# Mutating a minibinder against ribosomal protein eL33

The target was the large ribosomal subunit protein eL33 from the DPANN group.

Target sequence: MTKGIVVQFRRGRKTIKEKHFLLDVGAKDRPSALKLVGSSVLWKSTGGKEIKGEIKSAHGNKGLVRAIFERGLPGQAVTTEVEVSGSGTETKEKKGEKK

Starting binder sequence: SELFERIFDILFDRFLEIVRERMGSISEEEEEIIYFILDDALELAMEGAPDEEIDKVFDEFKEYFPDDIVKEAKKVFKRIVKEAMSQ

Predicted starting complex, target first:
Amino acid sequence: MTKGIVVQFRRGRKTIKEKHFLLDVGAKDRPSALKLVGSSVLWKSTGGKEIKGEIKSAHGNKGLVRAIFERGLPGQAVTTEVEVSGSGTETKEKKGEKK
Amino acid sequence: SELFERIFDILFDRFLEIVRERMGSISEEEEEIIYFILDDALELAMEGAPDEEIDKVFDEFKEYFPDDIVKEAKKVFKRIVKEAMSQ
């Protein structure tokens, strides 16, 4: 089991980001982050509410990932932890490329 | 950084114009996709990533937009980033 941290999106103009969040999952570069695509993530509120998501892509060069959650996380979720589980390569190369 | 934010705002506005002009309107979901793809692509470009890595980021764009829009967006991206970083 790996832990990640919810990271704040870059700001400069008002945008509504309901279900997409950047996560710092401990990966140190983009290739390492790409291996986690497809992994499940779980955010827990202090009150025990659980919101599930999935890592959909790498973001940037420094190991961040973008995850899509089933519902938007509250604003106070930024800087809090998420649980990361799964191998992350379950959807590898579904782009029509076969072995 | 202030340079990243300035370039991002220019690109975001241009991408919105391209999509709106070609498709007539743009949904909130489409705006979000543009935001995330630009944020990723611009970070890669400013860190010096090779063009092939940046091109792969635009592949997600193809899931939401016609190929001609994606090609135009990519061309505009590379031109604006190149000019902004040569200042």
């Amino acid at each position: 089991m790996t832990k990640g941290i919810v990271v704040q999106f870059r700001r400069g103009r008002k945008t509504i980001k309901e279900k997409h969040f950047l996560l710092d999952v401990g990966a140190k570069d983009r290739p390492s982050a790409l291996k986690l695509v497809g992994s499940s993530v779980l955010w827990k509120s202090t009150g025990g509410k659980e919101i599930k998501g999935e890592i959909k892509s790498a973001h940037g060069n420094k190991g961040l990932v973008r995850a899509i959650f089933e519902r938007g996380l509250p604003g106070q979720a930024v800087t809090t932890e998420v649980e990361v589980s799964g191998s992350g390569t379950e959807t590898k190369e579904k782009k029509g490329e076969k072995k | 950084s202030e340079l990243f934010e300035r370039i991002f705002d220019i690109l975001f506005d241009r991408f919105l114009e391209i999509v709106r002009e070609r498709m007539g309107s743009i949904s909130e979901e489409e705006e979000e996709i543009i935001y995330f793809i630009l944020d990723d692509a611009l970070e890669l470009a400013m860190e010096g990533a090779p063009d092939e890595e940046i091109d792969k980021v635009f592949d997600e764009f193809k899931e939401y937009f016609p190929d001609d829009i994606v090609k135009e967006a990519k061309k505009v991206f590379k031109r604006i980033v190149k000019e902004a970083m040569s200042q």

Every structure here was computed, and every statement about binding was inferred from those models rather than measured.

## Asp9Gln/Glu60Trp

Binder Asp9, in helix 1, formed a salt bridge with target Arg13, and Glu60, in helix 3, formed one with target Arg66. The mutant ranked about level with the starting design and was not kept. Gln9 only grazed Arg13, Trp60 lay against Arg66, and binder Asp13 lost its own bridge to Arg13. Packing an indole against arginine may have offset the lost charge pairs.

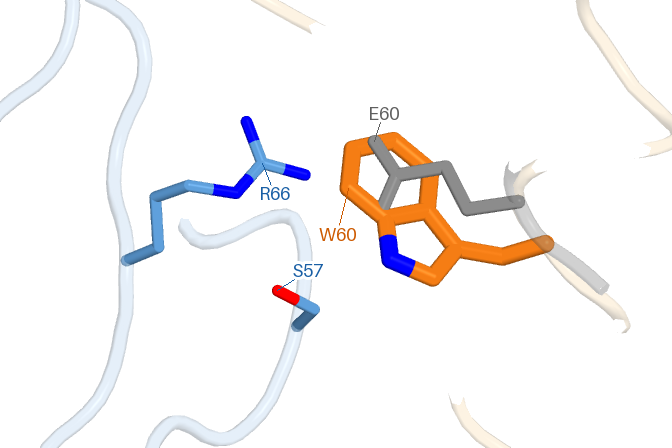
Glu60Trp, with the old side chain in gray, the new one in orange, and target Ser57 and Arg66 in blue. Throughout, dashed lines are the polar contacts of just the one model drawn; some don't hold up in repeat predictions, and the text doesn't count them.

## Glu32Gln

In helix 2 of the binder, Glu32 rested against target Ile16. The glutamine mutant was predicted to bind more tightly and became the best design so far. Gln32 sat against target Glu18 instead, so removing a negative charge plausibly avoided repulsion there. Binder Glu29 and Glu47 gained hydrogen bonds to target His20 and Asn61, respectively, while binder Tyr35 lost contact with target Lys17.

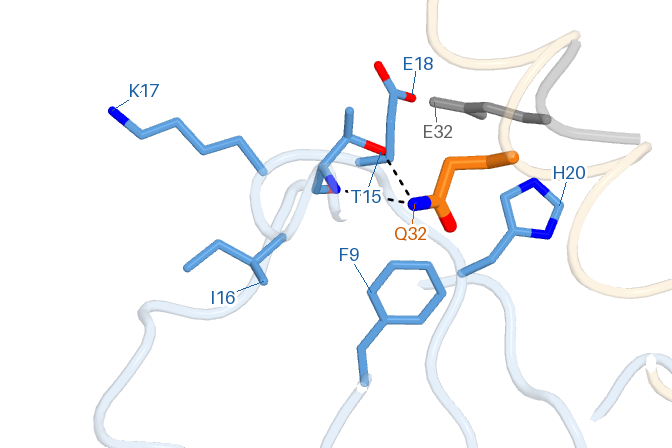
Glu32Gln near target Ile16, Lys17, Glu18 and His20.

## Asp39His/Ala49Tyr

Binder Asp39, in helix 2, touched and hydrogen-bonded to target His59, while Ala49, in a binder loop, had no lasting target contact. The pair was computed to be favorable, and both mutations were carried forward.

His39 kept the His59 interactions and also reached target Phe9, while Tyr49 lay against target Asn61. Binder Glu47 traded its hydrogen bond to Asn61 for packing, and binder Glu53 lost a salt bridge to target Arg30. The added rings probably covered more of the target, although neither mutation was tested alone.

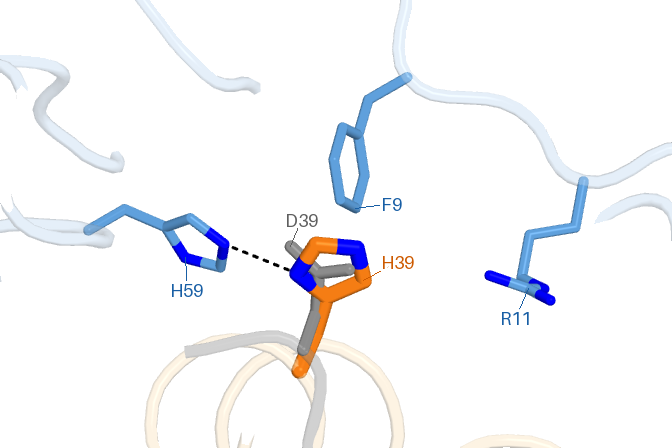
Asp39His beside target Phe9, Arg11 and His59.

## Leu44Glu

Leu44, in binder helix 2, packed against target Arg30 and Gly60. With glutamate there, the design ranked far lower than the best so far. The binder could no longer be placed reliably on the target, leaving no new contacts to read. An acid near arginine looks attractive, but leucine's nonpolar packing may have mattered more.

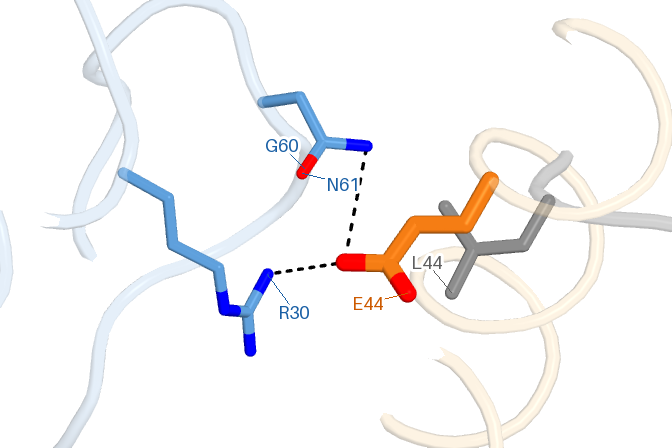
Leu44Glu with target Arg30, Gly60 and Asn61.

## Gln32Met/His39Tyr/Lys82Arg

Binder Gln32 touched target Glu18 and His20 and hydrogen-bonded to the backbone of target Lys19 and His20. Binder His39 contacted target Phe9 and His59, and Lys82, in helix 4, had no steady partner on the target. This mutant was predicted to bind much more weakly and was dropped.

Met32 retained only the Glu18 contact, Tyr39 kept its packing without the hydrogen bond to His59, and Arg82 stayed unengaged. Lost hydrogen bonding was a plausible cause, but the cost could not be assigned to one position.

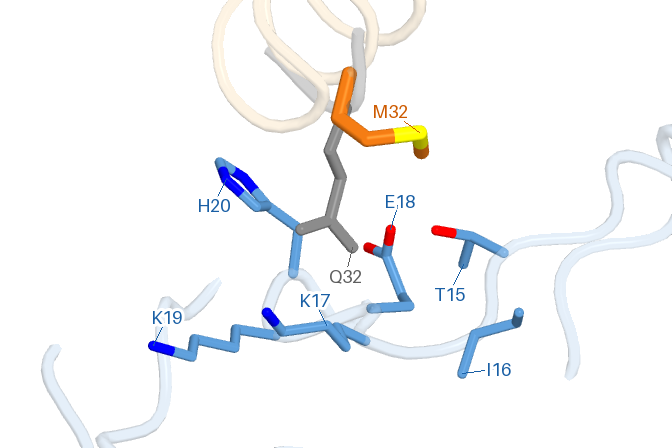
Gln32Met along target residues Thr15 to His20.

## His39Val

The binder's His39 ring lay against target Phe9 and His59, hydrogen-bonding to the latter. Valine was computed to be strongly unfavorable, so histidine stayed. Val39 still touched both residues, but its side chain could not form the hydrogen bond, suggesting that packing alone was insufficient.

Elsewhere, binder Phe36 and Glu47 lost their packing against target Leu22 and Asn61, respectively. New hydrogen bonds from binder Gln32 to target His20 and from binder Tyr35 to the target's Gly12 backbone evidently did not compensate.

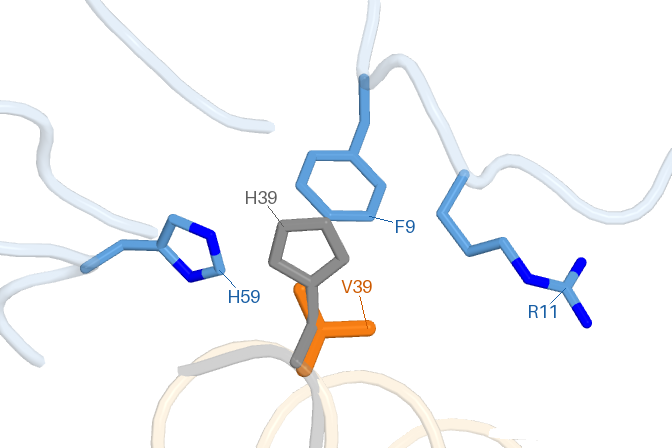
His39Val next to target Phe9, Arg11 and His59.

## Gln32Leu/Tyr49His

Binder Gln32 engaged the target from Glu18 to His20, and binder Tyr49 leaned on target Asn61. The mutant ranked lower and was set aside. Leu32 touched only Glu18, whereas His49 kept the Asn61 contact and added a hydrogen bond. Binder Glu53 regained its bridge to target Arg30, and binder Leu44 left target Gly60. Losing the backbone hydrogen bonds at position 32 may have outweighed the gains, though the smaller ring at 49 could also have contributed.

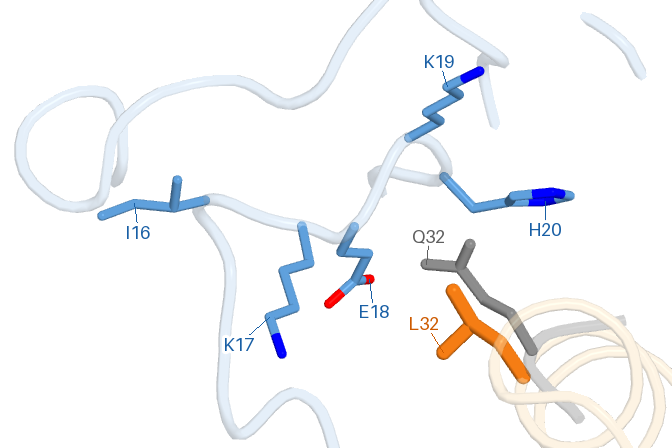
Gln32Leu near target Glu18, Lys19 and His20.

## Phe36Val/Leu44Tyr

Phe36, in binder helix 2, nestled among target Phe9, His20, Leu22 and Arg66, while binder Leu44 met target Arg30 and Gly60. Predicted binding was far weaker, and neither mutation was kept. No dependable arrangement of the complex emerged. Valine may have left a gap where the ring had been, tyrosine may have crowded its site, or both.

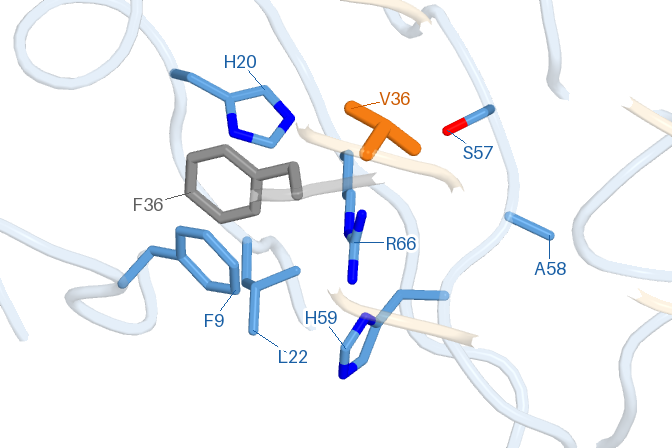
Phe36Val among target residues including Phe9, His20, Leu22 and Arg66.

## Ile33Leu

Binder Ile33, in helix 2, only brushed target His20 and Arg66. The ranking was essentially unchanged, and isoleucine was retained. Leu33 made the same glancing contacts, as might be expected when similar nonpolar side chains are exchanged at the edge of an interface.

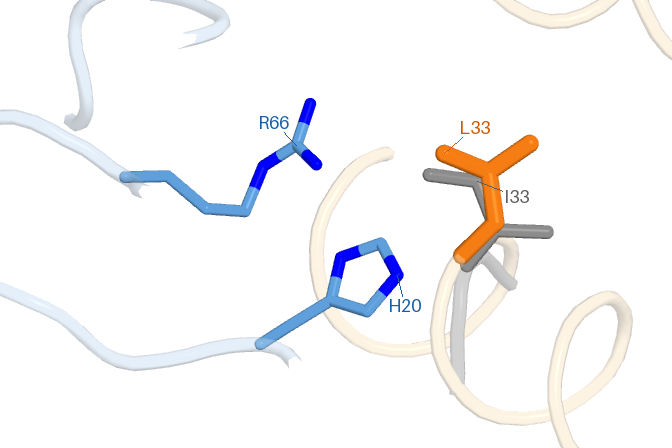
Ile33Leu with target His20 and Arg66.

## Glu5Ala/His39Tyr

Glu5, in binder helix 1, had no persistent target contact, while binder His39 touched target Phe9 and hydrogen-bonded to target His59. The combination was computed to be unfavorable and was discarded. Ala5 remained unengaged, and Tyr39 merely rested against His59. Together with the valine mutant, this suggested that position 39 benefited from histidine's compact ring and hydrogen bonding, although an effect of Ala5 could not be excluded.

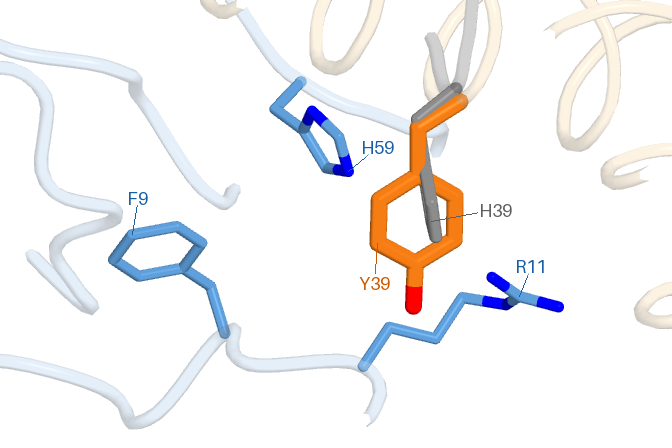
His39Tyr alongside target Phe9, Arg11 and His59.

## Tyr49Gln/Glu60Val

Binder Tyr49 contacted target Asn61, and binder Glu60 lay against target Lys56 while forming a salt bridge with target Arg66. This mutant ranked far below the best design so far. Its placement was too uncertain to assign contacts. Removing an acid from a basic patch may have hurt, but tryptophan at 60 had been tolerated in an earlier combination, so valine's poor helix propensity or the loss of Tyr49 could also have mattered.

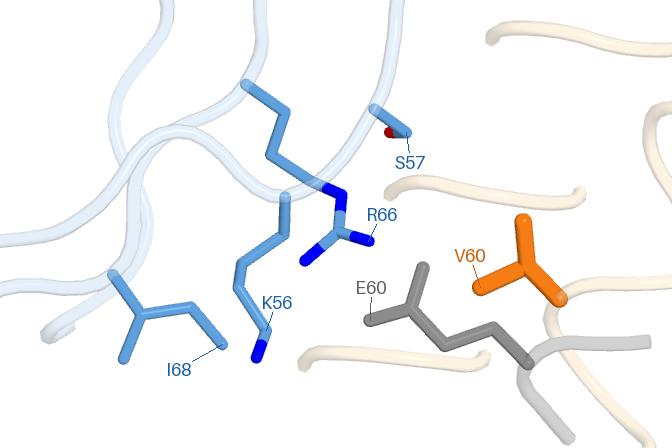
Glu60Val near target Lys56, Ser57, Arg66 and Ile68.

## Gln32Lys

Binder Gln32 sat against target Glu18 and His20, with hydrogen bonds to the neighboring target backbone. The lysine mutant was predicted to bind much more weakly and was not adopted. Lys32 formed a salt bridge with Glu18 but gave up the backbone bonds and the His20 contact, and binder Glu47 came away from target Asn61. A surface salt bridge competes with water, and this one apparently did not repay those losses.

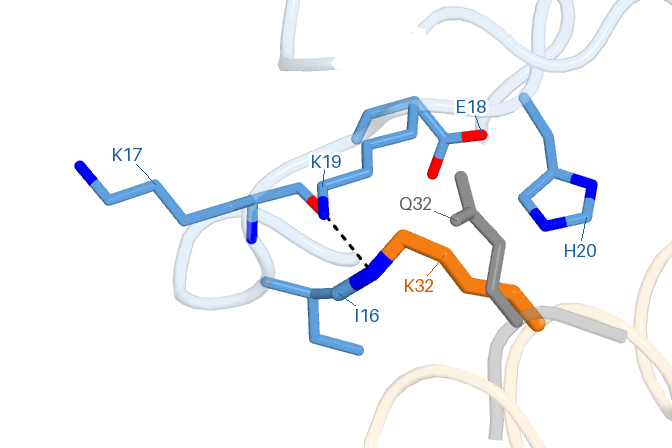
Gln32Lys beside target Glu18, Lys19 and His20.

## Glu31Gly/Ile33Asn

In binder helix 2, Glu31 made no stable target contact, and Ile33 skimmed target His20 and Arg66. These mutations were computed to be highly unfavorable and were left behind. Gly31 was still unengaged and Asn33 gained a hydrogen bond to His20, so the contacts did not explain the result. Glycine and asparagine are both poor helix formers and may have destabilized the main binding helix.

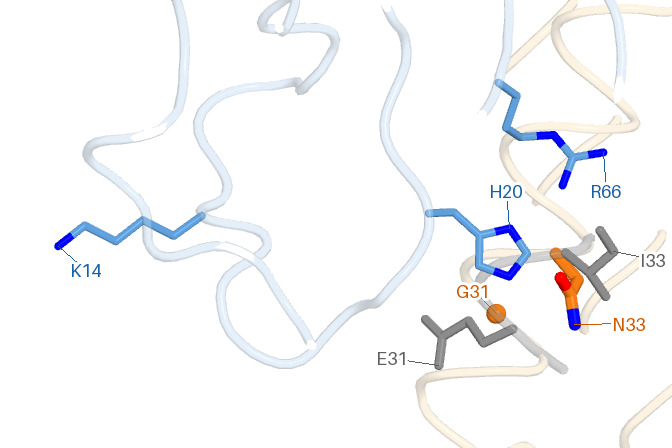
Glu31Gly/Ile33Asn with target Lys14, His20 and Arg66.

## Leu16Tyr/Glu29Arg

Binder Leu16, in helix 1, had no regular contact with the target, and Glu29, in helix 2, hydrogen-bonded to target His20. The mutant ranked much lower, leaving the best design so far in place. Tyr16 just grazed target Lys14, and Arg29 found no steady partner. The lost hydrogen bond, added positive charge near a basic target, or disturbed packing within the binder could each have contributed.

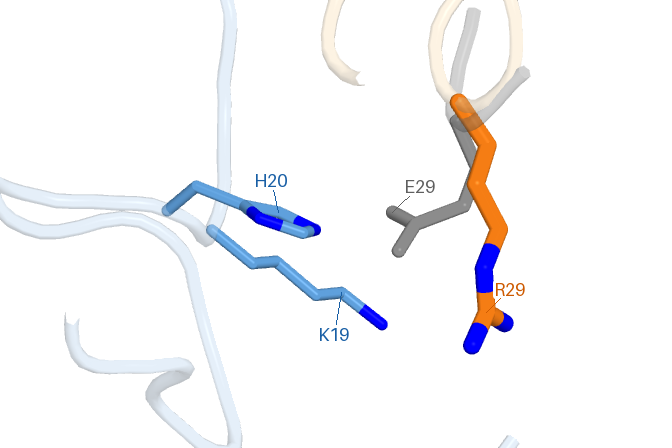
Glu29Arg near target Lys19 and His20.

## Phe8Tyr/Asp9Trp/Leu44Tyr

In binder helix 1, Phe8 lightly touched target Arg11, which by now was also Asp9's salt-bridge partner. Binder Leu44 lay against target Arg30 and Gly60. Much weaker binding was predicted, and the mutations were dropped. The model gave no trustworthy binding geometry. Every mutant replacing Leu44 had behaved this way, which pointed to that position, though the helix 1 changes may have added to the cost.

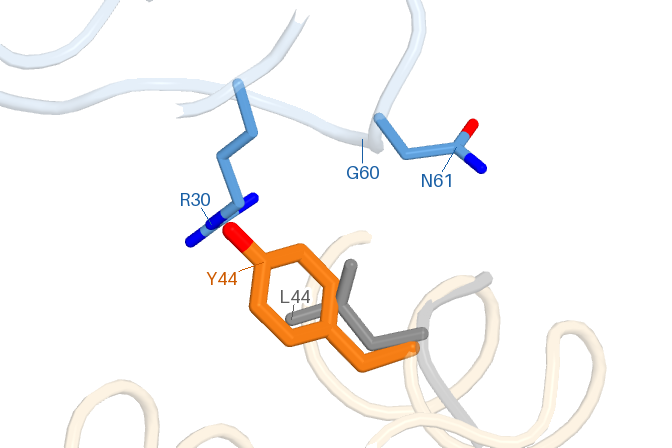
Leu44Tyr, with the mutant laid onto the earlier design's pose, beside target Arg30, Gly60 and Asn61.

## Gln32Met/Tyr35Ala/Glu43Ile

All of these positions lay in binder helix 2. Gln32 engaged target Glu18 through His20, Tyr35 rested on target Phe9 and Arg11, and Glu43 hydrogen-bonded to target His59 while touching target Gly60. The mutant was predicted to bind more tightly and became the best design so far.

Met32 packed against target Arg11, Gly12 and Glu18, Ala35 still met Phe9 and Arg11, and Ile43 covered Gly60, which binder Leu44 no longer touched. The hydrogen bonds from positions 32 and 43 were gone. Met32 had reached only Glu18 in the earlier mutant that retained Tyr35, so the smaller alanine may have made room for it. No mutation here was tested alone, so the gain belonged to the combination.

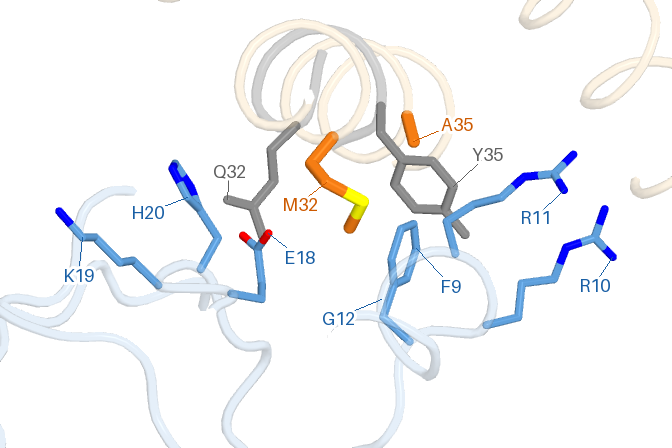
Gln32Met/Tyr35Ala among target residues including Phe9, Arg11, Gly12 and Glu18.

## Asp40Leu

Binder Asp40, in helix 2, formed a salt bridge with target Arg30, touched target His59 and hydrogen-bonded to the target's Gly60 backbone. Leucine was computed to be strongly unfavorable, and aspartate stayed. The complex could not be modelled with confidence, probably because a nonpolar side chain could satisfy neither the arginine's charge nor the backbone's hydrogen bonding.

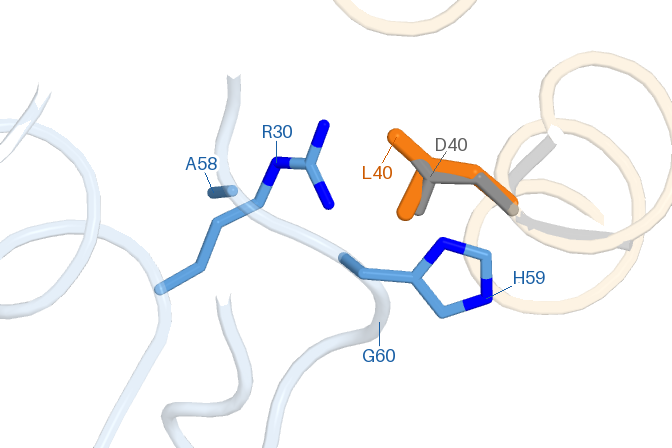
Asp40Leu, with the mutant laid onto the earlier design's pose, near target Arg30, Ala58, His59 and Gly60.

## The final design and what the predictions favored

The best design overall carried Glu32Met/Tyr35Ala/Asp39His/Glu43Ile/Ala49Tyr. It ranked far higher than the start, and its interface was predicted with confidence.

Final binder sequence: SELFERIFDILFDRFLEIVRERMGSISEEEEMIIAFILHDALILAMEGYPDEEIDKVFDEFKEYFPDDIVKEAKKVFKRIVKEAMSQ

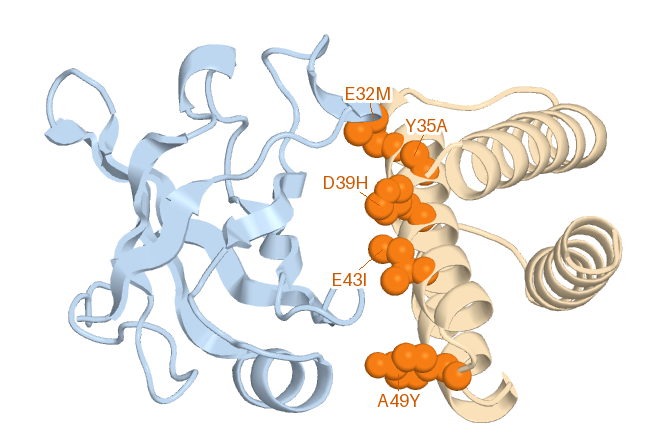
The whole final complex, with the target in pale blue, the binder in pale orange, and side chains that differ from the start as orange spheres.

The predictions favored an interface carried by binder helix 2. Single mutations gave the clearest support for histidine at 39, packing against target Phe9 and hydrogen-bonding to His59; aspartate at 40, meeting target Arg30 and the Gly60 backbone; and leucine at 44, lying against Arg30. An aromatic ring at 36 also appeared important for covering target Phe9, His20, Leu22 and Arg66, though it was only replaced together with Leu44.

Binder position 32 did best with a neutral, flexible side chain: glutamine bonding to the target backbone, or methionine accompanied by a small Ala35 and a nonpolar Ile43. Around this center, binder Tyr49 and Glu47 covered target Asn61, and binder Glu29 bonded to target His20. Acids complemented the basic rim, with binder Glu5, Asp9, Glu60 and Glu63 pairing with target Arg10, Arg11, Arg66 and Lys56, respectively.

The predictions argued against removing the polar contacts at 39 and 40, putting glutamate or tyrosine at 44, placing lysine at 32, and probably introducing poor helix formers into helix 2. A new salt bridge or hydrogen bond was not enough by itself, since several mutants gained one and still ranked lower.